# Ranking antibody variants against a Synechococcus DUF3303 protein

The target, a DUF3303 domain-containing protein from an unclassified Synechococcus: MQLYNVTWQFPEIEGQKAAYAKLIEYMASGAEGDHIDGFELISRTHCPQTGSGVVICKAESSMVLFKHFAPWRAMFGVEFDMQPAFTDEEVCACHKDLFEMMSA

The starting antibody Fv: VH: QVQLVQSGAEVKKPGASVKVSCKASGYTLTHYGMNWVRQAPRQGLEWMGMITPKNGNTRYAQKFKDRVTMTRDTSTSTVYMELSSLRSEDTAVYYCARMTQLTPFVSAMDYWGQGTLVTVSS VL: DIVMTQTPLSLSVTPGQPASISCRSSESLEGFLGELDLYWYLHKPGQPPQLLIYLASERASGVPDRFSGSGSGTDFTLKISRVEAEDVGVYYCMQQLQEPYTFGGGTKVEIK

Backbone model:
């Protein structure tokens, strides 16, 4: 599965109240949306002072990312920036290959 | 086929404790919340609290907070509710009920156990 | 605690006739998103409770369309358009807006 760095931002800090009320309920009920097929949550952190946060996750496809994140965007207006990411091992391997190709 | 199978009926004396088990099958225990609800004879339903099996966090109705303990064993897909310092008014059928998301933002108790009768008599 | 009051306490209904159950909450059940956190359960004899209605008006999976829910604020109604023998049991309204979750006192529905 592909690794992603996902950052999000509430367009206005006041919008957090409704979303975090729902997150409390979501987490208490077992966070079913975190366990959908083809999705793996690695870490989720929140910065309420700025109305933002970060998710590190893996997903099989953009459709899986949509299924997990889109309800929050649609209901609360949360803006998501989803970027494909590399581990240390992957980024080192990729650049080693790139440097070989450039010297040939 | 989601199933919640509870332990059998119990008869207890006042002042004792009871521990009711609820074994989950047909789904992953840690992906859902688990509620406990009871019904005393000729009375309505009463919510006692909820456990989040993933981390063991609990939320108890204030009425029971000093006497109830909910736990889970994820290796056996089982949750437990223990009620201590039993009184005659604790005579009731005790249900476990799974909490699910009917929509991304709406949860409900969808599957219930068969119930466990606890009788407290002197 | 939010107090849930149901009326009537019991109904005796001729098969095929409509039934109506009222539920009133001590506080508004409107959540932050405008949703109504009001639920209806049916407790049939010898069975665990089953969910009928969520969000005041949405039927749960497998629930016949003769069941309908409505209401707003503090006033809610469950209607059965044509009562059948399998509908016998005790009906409970319930709120999940705030803890502790609370049920109404129940309405027993019987066939005449």

The site was a mostly helical surface. Pro71, Trp72, Met75 and Phe76 formed a hydrophobic patch beside Lys22, while a more polar stretch ran from Glu25 through Ala28, Ser29 and Glu32 to His35.

Antibody residues carry H: (heavy) or L: (light) and are numbered sequentially along each chain; target residues have no prefix. All structures and outcomes here were predicted computationally, without experimental testing. Each candidate was built on, and compared with, the best design so far.

## Candidate 1: H:H31N

H:H31N scored below the starting design. In CDR-H1, H:His31 had rested against His35 and hydrogen-bonded to it. The variant could not be placed reliably, but asparagine can also form hydrogen bonds, so the missing ring may have been what mattered.

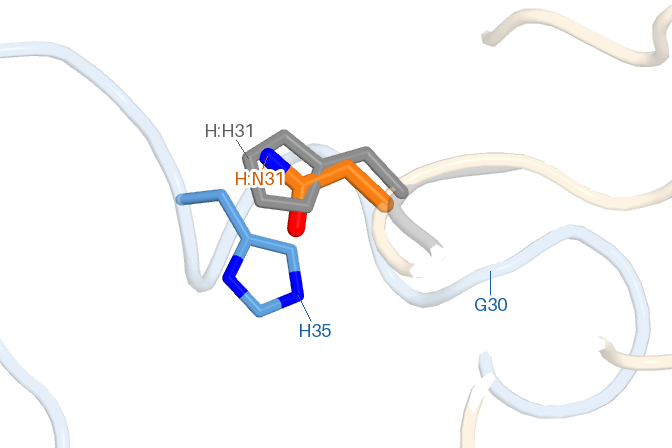
H:H31N near Gly30 and His35, with the old side chain gray, the new one orange and target residues blue. Here and below, any dashes link polar atoms that lie close in one sampled model; the text goes by what most predictions agree on, which may be fewer bonds.

## Candidate 2: H:Y32Q

H:Y32Q scored about level with the start and was set aside. Glutamine still touched Glu32 but lacked tyrosine's hydrogen bond to it. The bonds from H:Thr100 to Glu32 and from the H:Phe105 backbone to Lys22 also disappeared, apparently at little cost.

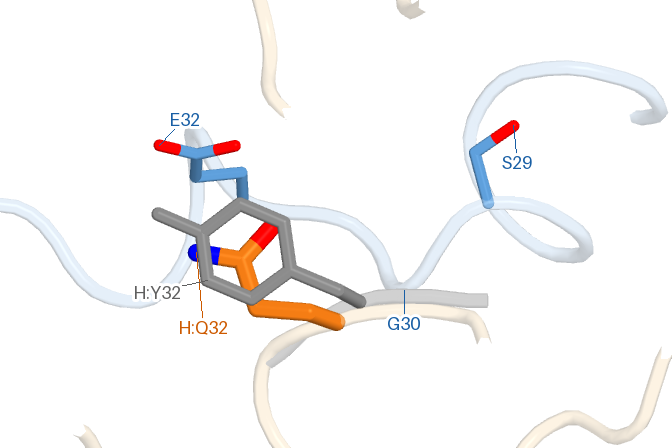
H:Y32Q beside target Ser29, Gly30 and Glu32.

## Candidate 3: H:M99Y

With H:M99Y, the antibody scored above the start and became the best design so far. This CDR-H3 position lay against Ser29 before and after, while the same hydrogen bonds were lost as in candidate 2. A rigid ring may fill the space better than flexible methionine, though the contacts alone did not explain the gain.

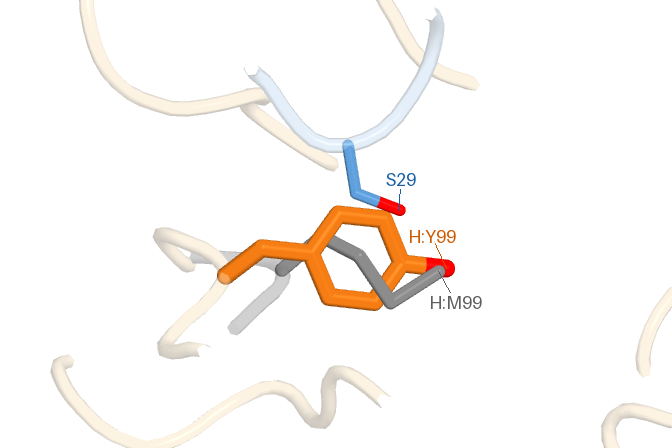
H:M99Y next to target Ser29.

## Candidate 4: H:T30S + H:Y32I

The pair H:T30S + H:Y32I scored far below candidate 3. H:Thr30 had only grazed Gly30, whereas H:Tyr32 had leaned on Glu32. No dependable complex emerged. Branched, nonpolar isoleucine may be a poor neighbor for a carboxylate, but neither substitution was tested alone.

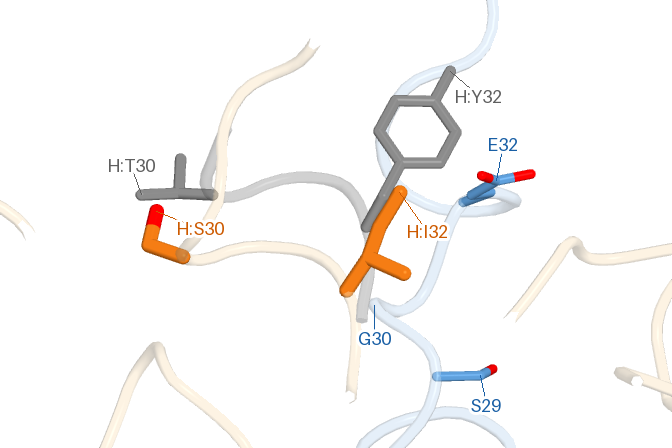
H:T30S + H:Y32I with target Ser29, Gly30 and Glu32.

## Candidate 5: H:G33A + H:T52V

H:G33A + H:T52V fell far below the best design so far, leaving the antibody's position uncertain. H:Gly33 had made a backbone-to-backbone hydrogen bond with Ser29, and H:Thr52 in CDR-H2 had touched Ala28 and bonded to its backbone. Alanine adds a methyl group at a close approach, and valine lacks threonine's hydroxyl; either could have been responsible.

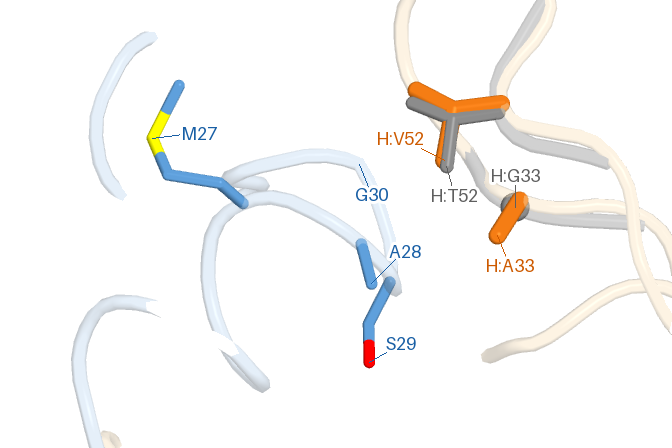
H:G33A + H:T52V overlaid on the earlier design's pose, with target Met27, Ala28, Ser29 and Gly30.

## Candidate 6: H:Y32R + H:F105M

Combining H:Y32R + H:F105M put the design far below candidate 3. H:Tyr32 had contacted Glu32, while H:Phe105 in CDR-H3 had nestled among Lys22, Pro71, Trp72, Met75 and Phe76. Arginine could in principle pair with Glu32, but no convincing arrangement was found. Removing the ring from the hydrophobic patch was a plausible cause, although arginine may have contributed.

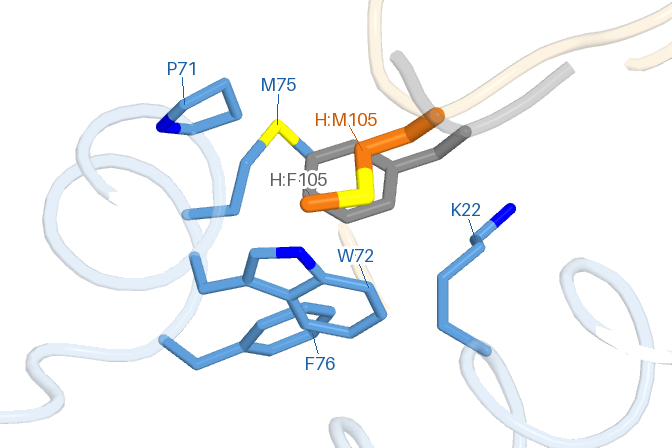
H:F105M among target Lys22, Pro71, Trp72, Met75 and Phe76.

## Candidate 7: H:F105L + L:Y101N

H:F105L + L:Y101N scored far below the best design so far and gave no trustworthy placement. L:Tyr101 in CDR-L3 had merely brushed Glu25, so suspicion fell more on the loss of H:Phe105. Leucine is hydrophobic but lacks a flat aromatic face to offer Trp72 and Phe76. The two effects could not be separated.

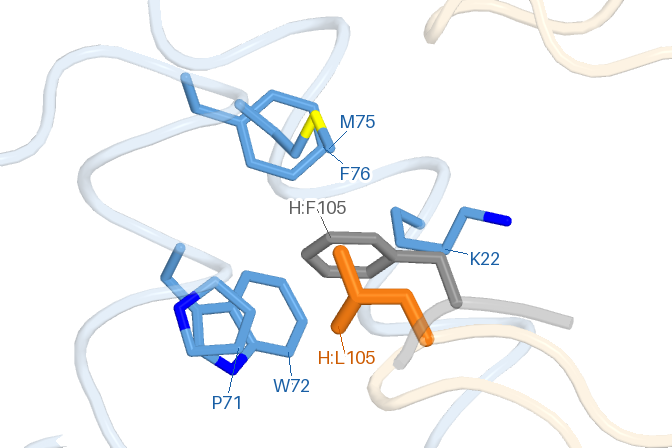
H:F105L with target Lys22, Pro71, Trp72, Met75 and Phe76.

## Candidate 8: H:T52V + L:F32V

Together, H:T52V + L:F32V landed far below candidate 3, with the binding geometry unresolved. The first removed the hydroxyl that had bonded to the Ala28 backbone. The second shrank a CDR-L1 side chain that had covered Lys17, Ala18 and Ala21. H:T52V was shared with candidate 5, which pointed toward the hydroxyl without proving its role.

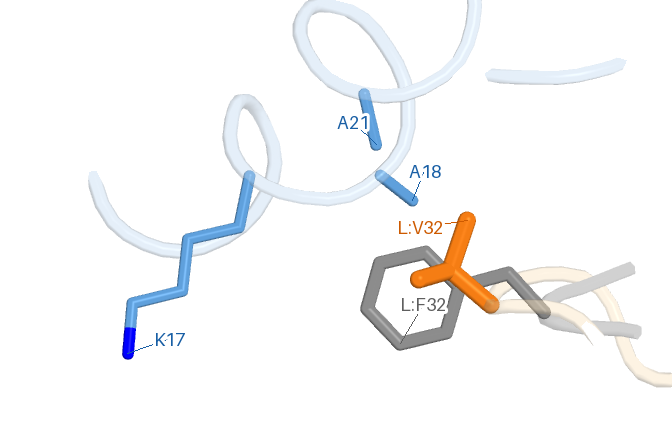
L:F32V near target Lys17, Ala18 and Ala21.

## Candidate 9: H:M50Q

H:M50Q, in CDR-H2, scored below the best design so far. Methionine had pressed against Ala28, which glutamine scarcely reached. Also lost were H:Thr52's packing against Ala28, the H:His31 hydrogen bond to His35, and a salt bridge from H:Arg59 to Glu25. Alanine's methyl group probably favored the nonpolar partner.

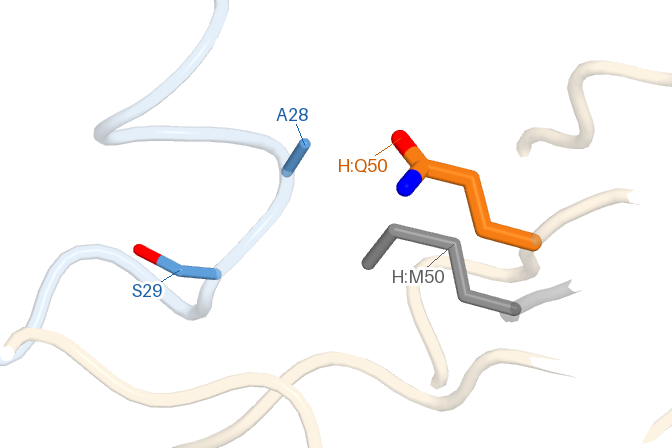
H:M50Q beside target Ala28 and Ser29.

## Candidate 10: H:R59G

The H:R59G variant came in below candidate 3. Glycine gave up the CDR-H2 salt bridge to Glu25 and made no lasting contact of its own. H:Thr52 stopped packing against Ala28, and L:Asp37 ended up near Glu25. That glutamate thus traded a positive neighbor for a negative one, a likely penalty.

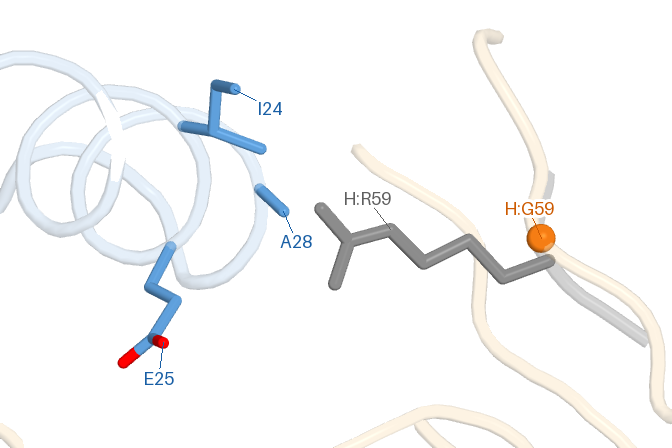
H:R59G with target Ile24, Glu25 and Ala28.

## Candidate 11: H:T30N

H:T30N roughly tied with the best design so far and was not kept. Threonine's faint contact with Gly30 vanished, as did L:Phe32's contact with Lys17. Both appeared to be peripheral.

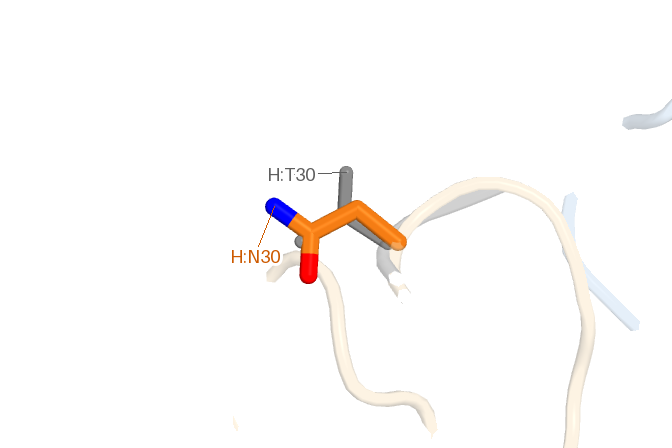
H:T30N, with no target residue close enough to draw.

## Candidate 12: H:F105Y

H:F105Y scored far below candidate 3. Adding just a hydroxyl to the ring that had sat in the hydrophobic patch left no credible model of the complex. The space around Pro71, Trp72, Met75 and Phe76 may have been too tight or too nonpolar for it. Alongside the methionine and leucine candidates, this suggested a specific fit for phenylalanine.

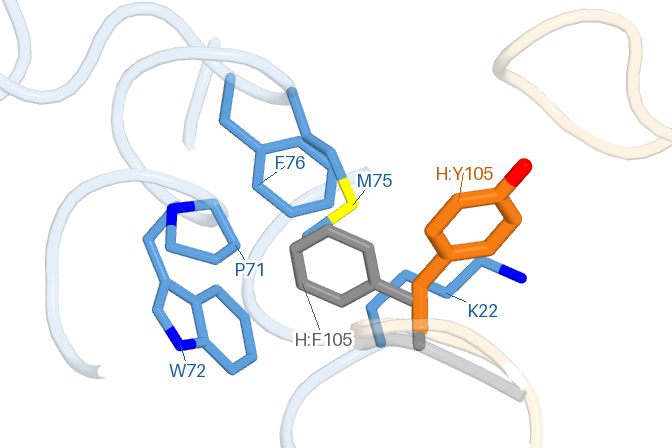
H:F105Y among target Lys22, Pro71, Trp72, Met75 and Phe76.

## Candidate 13: H:T100R + H:S107T

The CDR-H3 pair H:T100R + H:S107T scored on a par with candidate 3, which stayed in place. Arginine, like threonine before it, only skimmed Glu32 and formed no salt bridge. H:Thr107 met Ser29 more fully than serine had, while L:Phe32 lost contact with Lys17. Simply placing a positive charge near Glu32 brought no evident benefit.

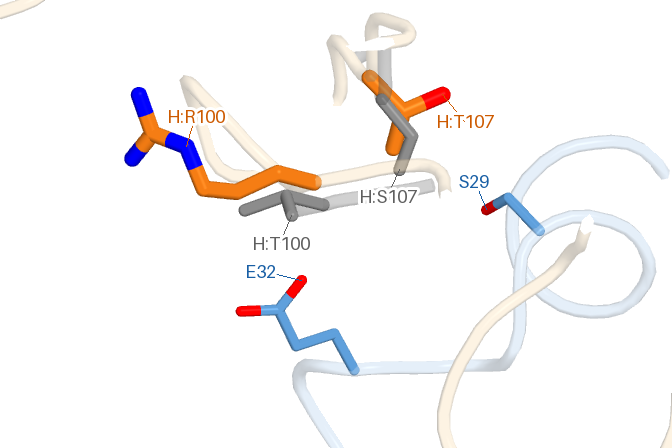
H:T100R + H:S107T near target Ser29 and Glu32.

## Candidate 14: H:H31W + L:F32V

H:H31W + L:F32V scored above candidate 3, and both substitutions were carried forward. Tryptophan preserved histidine's hydrogen bond and packing with His35. Valine kept contact with Ala18 but gave up Lys17 and Ala21.

A broader ring against His35 would fit the drop seen with asparagine, although neither substitution could be credited alone. Since L:Val32 was tolerated here, H:T52V became the likelier cause of candidate 8's fall.

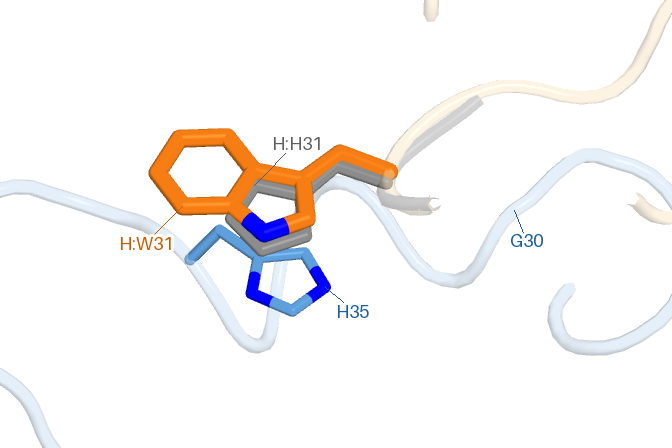
H:H31W beside target Gly30 and His35.

## Candidate 15: H:Y32H

Adding H:Y32H lifted the design above candidate 14, and it was kept. Tyrosine had by then only rested against Glu32; histidine held that contact and added a hydrogen bond, while one from H:Ser107 to Ser29 was lost. The compact ring may have presented its donor to the carboxylate better than tyrosine or flexible glutamine did.

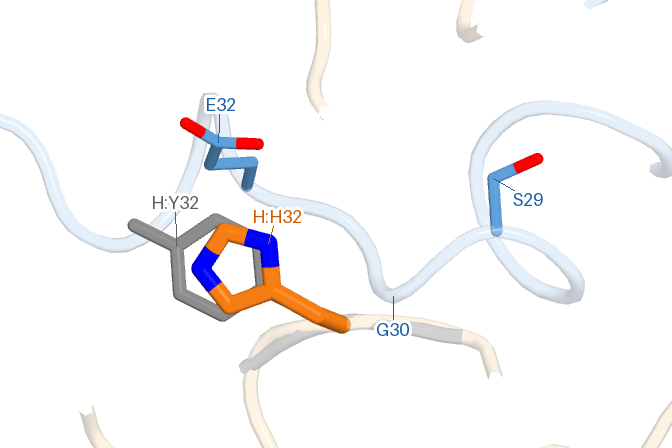
H:Y32H with target Ser29, Gly30 and Glu32.

## The resulting design: H:H31W + H:Y32H + H:M99Y + L:F32V

Candidate 15 was the best overall and scored far above the start, with moderate confidence in its predicted interface.

Its sequence: VH: QVQLVQSGAEVKKPGASVKVSCKASGYTLTWHGMNWVRQAPRQGLEWMGMITPKNGNTRYAQKFKDRVTMTRDTSTSTVYMELSSLRSEDTAVYYCARYTQLTPFVSAMDYWGQGTLVTVSS VL: DIVMTQTPLSLSVTPGQPASISCRSSESLEGVLGELDLYWYLHKPGQPPQLLIYLASERASGVPDRFSGSGSGTDFTLKISRVEAEDVGVYYCMQQLQEPYTFGGGTKVEIK

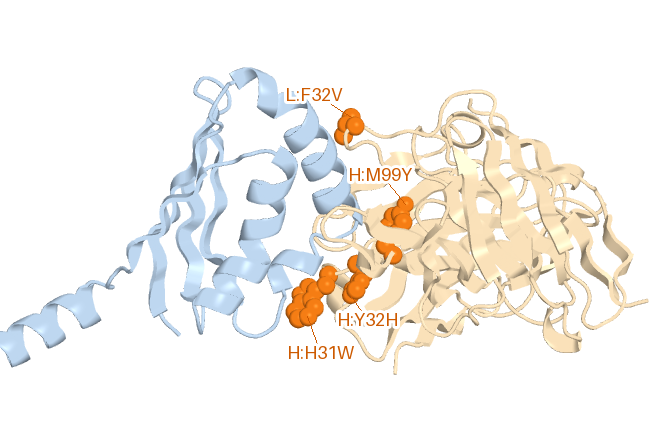
The final complex, with the target pale blue, the antibody pale orange and side chains that differ from the start as orange spheres.

## What this target wants from a binder

At the hydrophobic patch, the predictions favored phenylalanine at H:105. It was supported by residues that were never varied: H:Pro104 against Pro71, L:Leu33 against Met75 and Phe76, and L:Glu35 paired with Lys22.

Along the polar stretch, they favored rings that can hydrogen-bond, with H:Trp31 facing His35 and H:His32 facing Glu32. They also preferred tyrosine at H:99 against Ser29, nonpolar methionine at H:50 against Ala28, and positively charged arginine at H:59 opposite Glu25. H:Gly33 and H:Thr52, which bonded to the target's backbone, looked worth preserving, although they were only changed in pairs. H:30, H:100, H:107 and L:32 appeared more forgiving.

The predictions argued against replacing H:Phe105, even with tyrosine, and against a small amide at H:31, a polar amide at H:50, or leaving Glu25 without its positive partner.